User: What chemical problem does this site on the Sphingomonas gene transfer agent family protein pose for a minibinder?

Target: MATPIGGVRFEAGGRTRSLRFTTNALCMAEEALDKRVIEIATELEMGVGVRTLRTLFWAGGDDQQATMAQVGDLIDEIGVRKATELALDAFAAAFPVTEGKGGGEANPQ

Starting binder: SEEDERVLLYLKALVGLFRRILARRGPEGMEEALEYMLELADEFAEENLKGDDRRIYAEAFKDAFRDVYREAVQ

Predicted structure:
């Protein structure tokens, strides 16, 4: 499965998975955590938030049928440190500006 | 103060995120990202601060984002 624009890919559970923060995913995360996106991003940048991290992987993950326990298992496999970096990279990938000219979607000439 | 400390934590976090955004972009995308962050600084101040603090912190955020941008393009 190709990683959607604005997401990141990672290996877990024997397959390539993706983490992507669409508007819906961000709304789900904000509702579940009762926090604004800026507060969520701050928590990740300044320290570990395991409940926050699990919620983000649930909201932005590519398996919407996964339970929180199953998402937690993926984080255990990845490691909290790597999962945190993936979440931060996914936030950065979701930023609504042009990616690098050599790395972004090319317009037909 | 407690509010000042909280605002500075938000700034530090946003600076870190901005660096990650810049790392994923070419020159045009970096300039677009800076423009977005400058607008975000004004929006954050308007939504979260009162009185003169809105201007003071918005300008502090913008200065920090401009510094990060200048480092990235050098």
């Amino acid at each position: 499965m190709a990683t959607p624009i604005g997401g990141v890919r990672f290996e877990a559970g024997g397959r390539t998975r993706s983490l992507r923060f669409t508007t819906n995913a961000l709304c789900m995360a904000e509702e579940a955590l009762d926090k604004r996106v800026i507060e969520i991003a701050t928590e990740l940048e300044m320290g570990v938030g395991v409940r926050t991290l699990r919620t983000l992987f649930w909201a932005g993950g590519d398996d919407q049928q996964a339970t929180m326990a199953q998402v937690g298992d993926l984080i255990d496999e990845i490691g909290v440190r790597k999962a945190t970096e993936l979440a931060l990279d996914a936030f950065a990938a979701a930023f609504p500006v042009t990616e690098g000219k050599g790395g972004g979607e090319a317009n037909p000439q | 103060s407690e509010e000042d400390e909280r605002v500075l934590l938000y700034l530090k976090a946003l600076v870190g995120l901005f660096r990650r955004i810049l790392a994923r972009r070419g020159p045009e995308g970096m300039e677009e990202a800076l423009e977005y962050m400058l607008e975000l600084a004004d929006e954050f101040a308007e939504e979260n601060l009162k009185g003169d603090d809105r201007r003071i912190y918005a300008e502090a955020f913008k200065d920090a984002f401009r510094d990060v941008y200048r480092e990235a393009v050098q």

Advisor: The site mixes nonpolar side chains with acidic ones, so a binder has to cover greasy surface without burying charges that lack a partner. The target's helices present Ile38, Leu88, Phe91 and Ala92 alongside Glu45, Glu85 and Asp89, and a loop adds Phe95 and Val97. The starting binder meets this surface with its first two helices and the loop between them. All structures and binding outcomes discussed here are computed, not measured.

User: What does Ala13→Lys do in the binder's first helix?

Advisor: The mutant ranks far worse than the starting design in silico. Ala13 lies against the target's Thr42 and Glu45, and with lysine no reliable binding arrangement emerges. A nearby glutamate might seem to invite a positive charge, but there is probably too little room for so long a side chain.

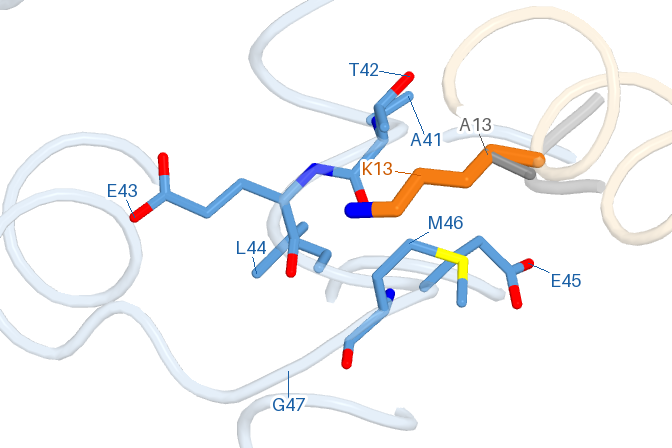
Ala13→Lys laid onto the earlier pose near the target's Thr42, Glu45 and Met46, with the old side chain gray, the new one orange and target residues blue. In every panel, a dashed line is a polar contact in that particular model; the text follows the consensus of the predictions, so the two can differ.

User: And Ile21→Met, further along that helix?

Advisor: It is predicted to impair binding. Ile21 rests on the target's Ala92 and Phe95, whereas the methionine mutant cannot be placed with confidence. Both residues are nonpolar, so the likely issue is shape, with a flexible, unbranched chain filling the spot less well.

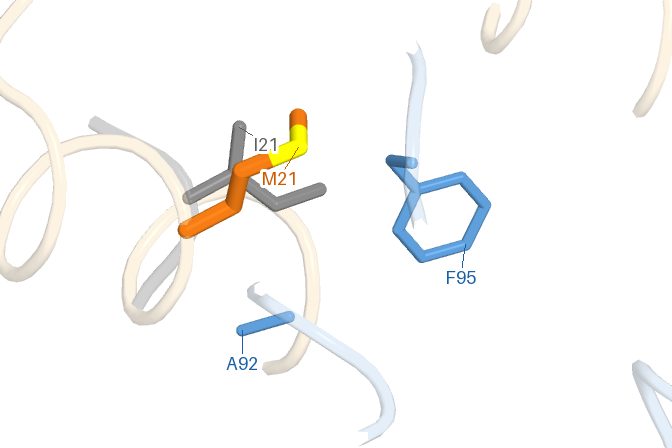
Ile21→Met beside the target's Ala92 and Phe95.

User: How does Arg20→Ile + Met37→Tyr fare?

Advisor: Predicted affinity is much lower. The binder's Arg20 forms salt bridges with the target's Glu45, Glu85 and Asp89 and lies along Leu88, while Met37, in the second helix, touches Phe95. The mutant has no dependable pose. Isoleucine cannot pair with acids and tyrosine adds bulk, but their effects cannot be separated here.

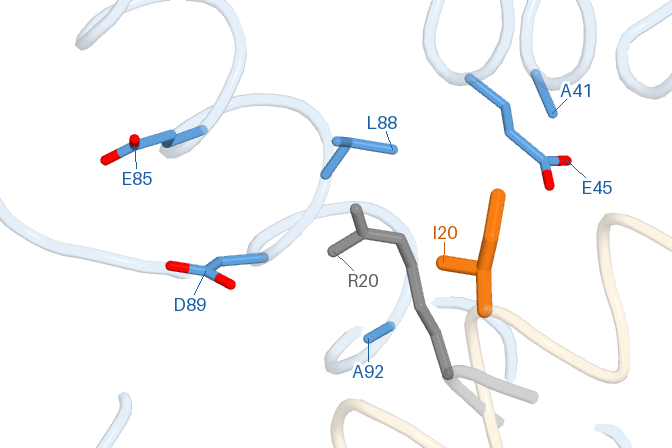
Arg20→Ile among the target's Glu45, Glu85, Leu88 and Asp89.

User: What about Arg20→Ala alone?

Advisor: This mutant underperforms badly in silico and also lacks a trustworthy pose, so losing the arginine is enough by itself. Alanine is unlikely to clash, which suggests that the target's acidic cluster needs a positive partner with a long reach.

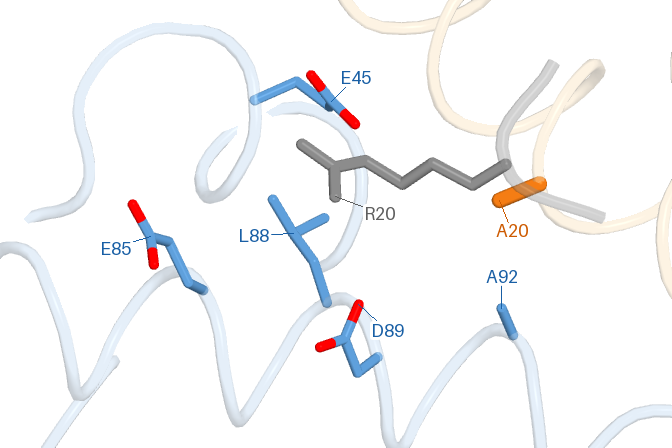
Arg20→Ala facing the target's Glu45, Glu85, Leu88 and Asp89.

User: What comes of Leu17→Phe + Arg24→His, both in the first helix?

Advisor: The pair is predicted to be beneficial, and the mutant becomes the best design so far. Leu17 touched the target's Phe91 and Ala92. Phe17 keeps those and reaches Ile38, Ala41, Glu45, Leu88 and Phe95, apparently filling a broad, mostly nonpolar hollow. His24 retains the arginine's contacts with Ala92 and Ala93, touches Thr3 and hydrogen-bonds to the backbone of Asp89.

The whole binder also shifts. Its Tyr36 gains the target's Val97, Leu40 meets Ile38, and Glu43 forms a salt bridge with Arg36, while Lys12 leaves Met46, Ala13 leaves Glu45 and Arg25 leaves Val97. Neither replacement can be credited alone.

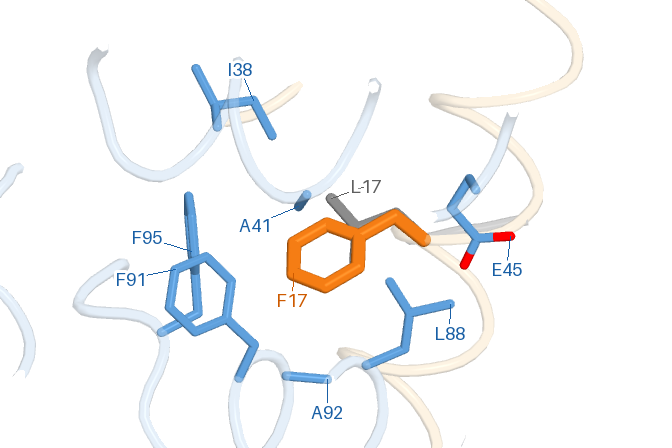
Leu17→Phe among the target's Ile38, Leu88, Phe91 and Phe95, with the old binder laid onto the new pose.

User: With those carried forward, what does Ile21→Leu do?

Advisor: It outperforms the best design so far in silico and takes its place. Leucine keeps the target's Ala92 and Phe95 and adds Val97. Branching one carbon further from the backbone may suit this patch, and leucine also favors helices more than isoleucine does. Methionine's result on the starting design suggests that reach alone is not enough.

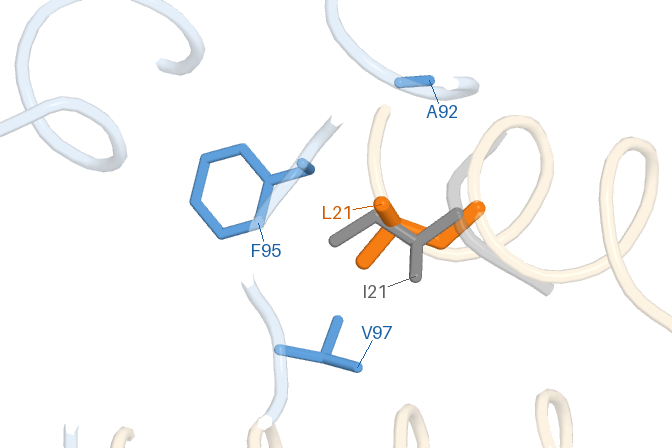
Ile21→Leu next to the target's Ala92, Phe95 and Val97.

User: How about Glu32→Arg + Tyr36→Phe in the second helix?

Advisor: The mutant ranks worse in the predictions. Arg32 touches the target's Thr98 as the glutamate did, and Phe36 lies on Phe95 and Val97 as the tyrosine did. The contacts therefore do not explain the drop, which could come from the reversed charge, the missing hydroxyl or both.

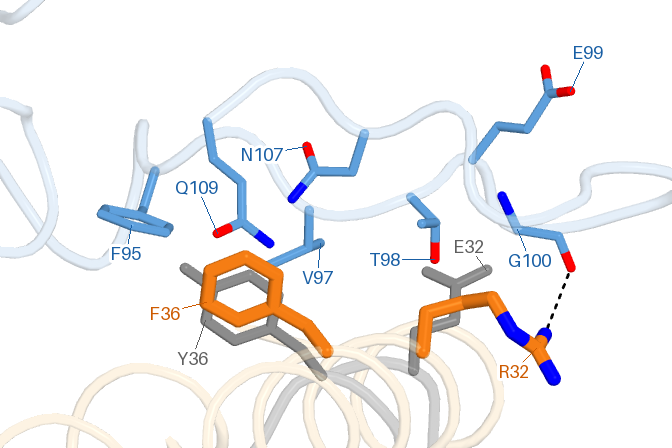
Tyr36→Phe and Glu32→Arg near the target's Phe95, Val97 and Thr98.

User: What happens with Tyr10→Trp in the first helix?

Advisor: It is predicted to be strongly deleterious. Tyr10 sits against the target's Thr42 and Met46, which tryptophan only grazes. Further away, the binder's Leu21 and Tyr36 lose Val97, and His24 loses its hydrogen bond to the Asp89 backbone. The larger ring may fit poorly and unsettle the rest of the interface.

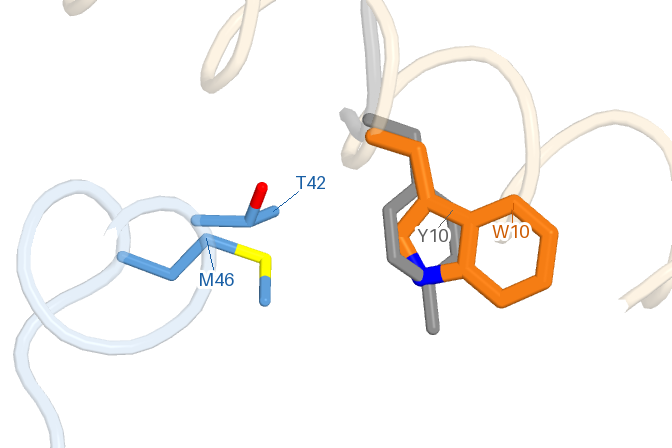
Tyr10→Trp beside the target's Thr42 and Met46.

User: And Phe17→Leu + Arg20→Ser?

Advisor: Predicted affinity falls sharply, and no credible complex is found. Leucine shrinks the side chain that spans the target's Ile38, Leu88 and Phe91, and serine cannot make the salt bridges to Glu45, Glu85 and Asp89. Given the alanine mutant, losing Arg20 could account for this, so the cost of the leucine is unknown.

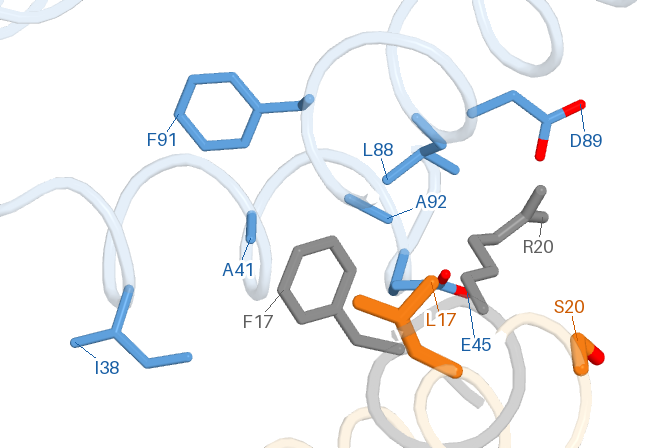
Phe17→Leu and Arg20→Ser laid onto the earlier pose near the target's Ile38, Glu45, Asp89 and Phe91.

User: What is the effect of Glu32→Asp?

Advisor: The mutant ranks far below the best design so far in silico. Glu32 rests on the target's Thr98, and aspartate hardly reaches it. The binder's Arg20 picks up Ala92 and Arg25 bonds to the Ala93 backbone, but Leu21 and Tyr36 lose Val97, and His24 loses its bond to the Asp89 backbone. With the charge unchanged, the shorter chain or aspartate's weaker helix preference is the probable cause.

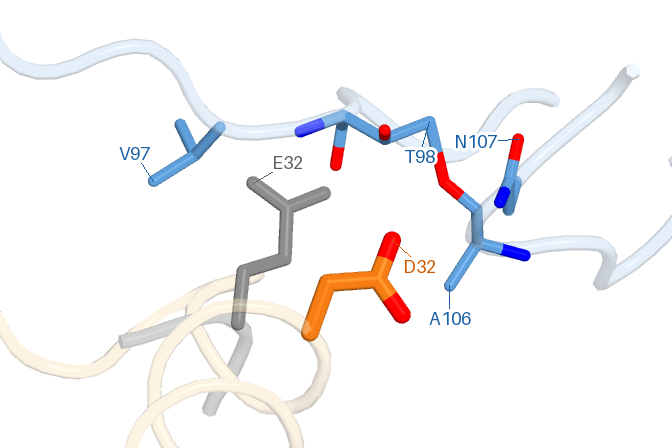
Glu32→Asp near the target's Val97 and Thr98.

User: What about Tyr10→His + Glu32→Asp?

Advisor: Together they are predicted to impair binding severely. His10 keeps the tyrosine's contacts with the target's Thr42 and Met46, while Asp32 has no lasting contact with the target. The gains and losses elsewhere match those of Glu32→Asp alone, so the aspartate may explain the result, and histidine's own effect remains uncertain.

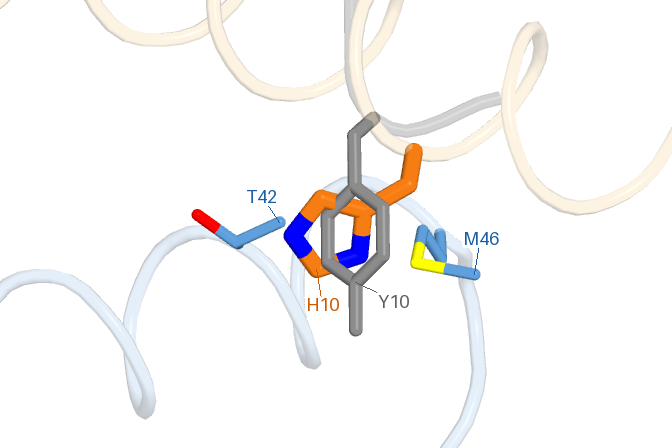
Tyr10→His beside the target's Thr42 and Met46.

User: How does Phe17→Lys + Glu35→Asp do?

Advisor: It underperforms by a wide margin in silico, with no convincing pose. Lysine puts a charge where the phenyl ring lay among the target's Ile38, Leu88, Phe91 and Phe95, which is probably costly even with Glu45 nearby. The binder's Glu35, in the second helix, had a salt bridge to the target's Lys101 that a shorter acid might not maintain. Either replacement could contribute.

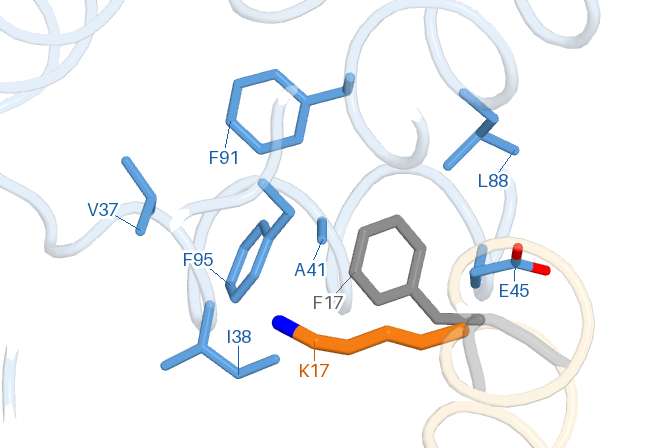
Phe17→Lys laid onto the earlier pose among the target's Ile38, Glu45, Leu88 and Phe91.

User: And Arg20→Tyr + Leu40→His?

Advisor: This combination is predicted to be highly deleterious, and its placement on the target is uncertain. Tyrosine is large but offers no positive charge to the target's Glu45, Glu85 and Asp89. Histidine brings a more polar group to where the binder's Leu40 touched Ile38. The outcome fits the other Arg20 mutants, so it says little about position 40.

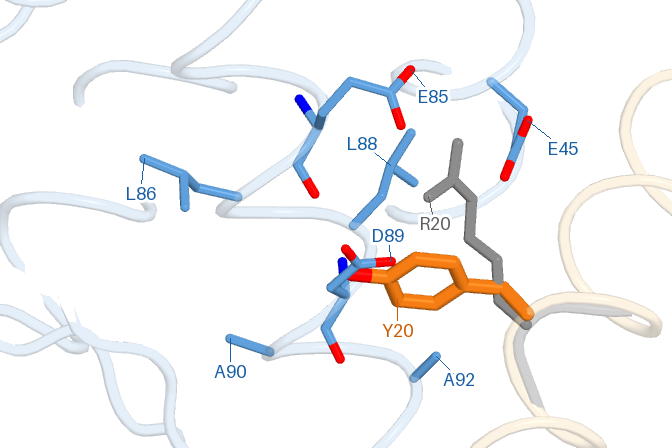
Arg20→Tyr laid onto the earlier pose near the target's Glu45, Glu85 and Asp89.

User: What does Ala23→Arg + Leu40→Tyr give?

Advisor: Predicted affinity is higher, making this the best design so far. Ala23, in the first helix, had no stable contact, and arginine just brushes the target's Asp89. Tyr40 lies on Ile38 as leucine did. The binder's Ala13 regains Glu45 and Leu14 meets Thr42, although Leu21 loses Val97. Extra positive charge near the acids or a broader cover for Ile38 could help, but the contacts do not single out either.

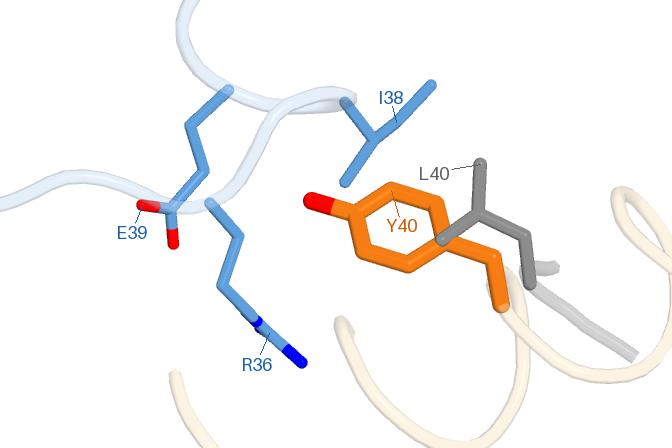
Leu40→Tyr near the target's Arg36, Ile38 and Glu39.

User: On that design, what does Met37→Val do?

Advisor: The mutant ranks much worse in silico. Met37 only skims the target's Ile38, and valine makes no persistent contact. The binder's Ala13 and Arg20 stop packing against Glu45, and His24 trades its bond to the Asp89 backbone for one to the side chain. Arg20 gains Ala92 and Arg25 gains Ala93. So light a contact hardly explains the loss. Methionine may instead support the binder's own fold, which a short, β-branched residue could disturb.

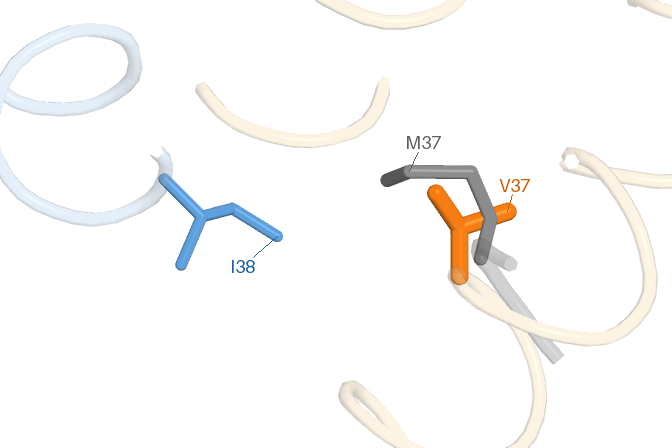
Met37→Val near the target's Ile38.

User: What about Arg25→Leu, in the loop between the binder's helices?

Advisor: It is predicted to impair binding greatly, leaving no well-defined pose. Arg25 hydrogen-bonds to the backbone of the target's Ala92 and Phe95, where a helix gives way to a loop. Exposed carbonyls there would suit arginine, and a leucine side chain has no hydrogen bonds to offer them.

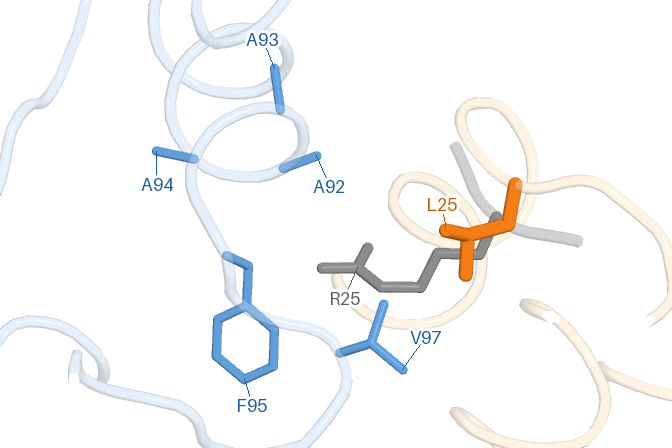
Arg25→Leu near the target's Ala92, Ala93 and Phe95.

User: Which design comes out best overall?

Advisor: The one carrying Leu17→Phe + Ile21→Leu + Ala23→Arg + Arg24→His + Leu40→Tyr. It ranks far better than the start in silico, and its interface is predicted with confidence.

Final binder: SEEDERVLLYLKALVGFFRRLLRHRGPEGMEEALEYMLEYADEFAEENLKGDDRRIYAEAFKDAFRDVYREAVQ

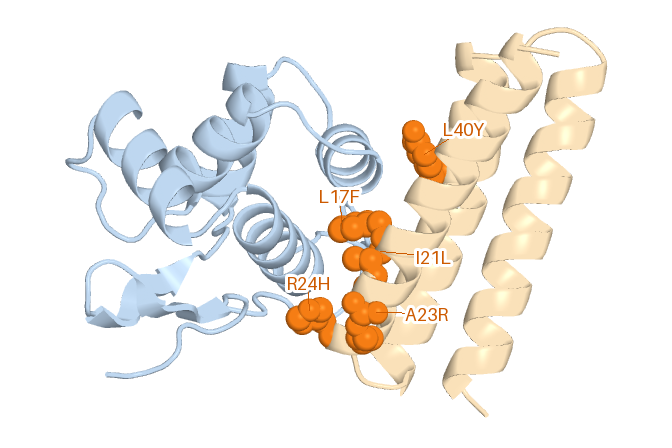
The final complex, with the target pale blue, the binder pale orange and the side chains that differ from the start as orange spheres.

User: So what does this target want from a binder?

Advisor: The predictions favor a nonpolar center flanked by arginines. The binder's Phe17 fills the hollow lined by the target's Ile38, Leu88, Phe91 and Phe95, and the branched Leu21 covers Ala92 and Phe95. Arg20 pairs with Glu45, Glu85 and Asp89, while Arg25 bonds to the target's backbone.

Around these, they favor a small residue at binder position 13, tyrosine over tryptophan at 10, glutamate over aspartate at 32, and methionine over valine at 37. Tyr36 contributes further nonpolar cover. Phe17 with His24, and Arg23 with Tyr40, are supported only as pairs.

The predictions argue against removing Arg20 or Arg25, crowding positions 10 and 13, and probably placing a charge at 17. Similar chemistry is no guarantee either, since Ile21→Met and Glu32→Asp both lower predicted affinity.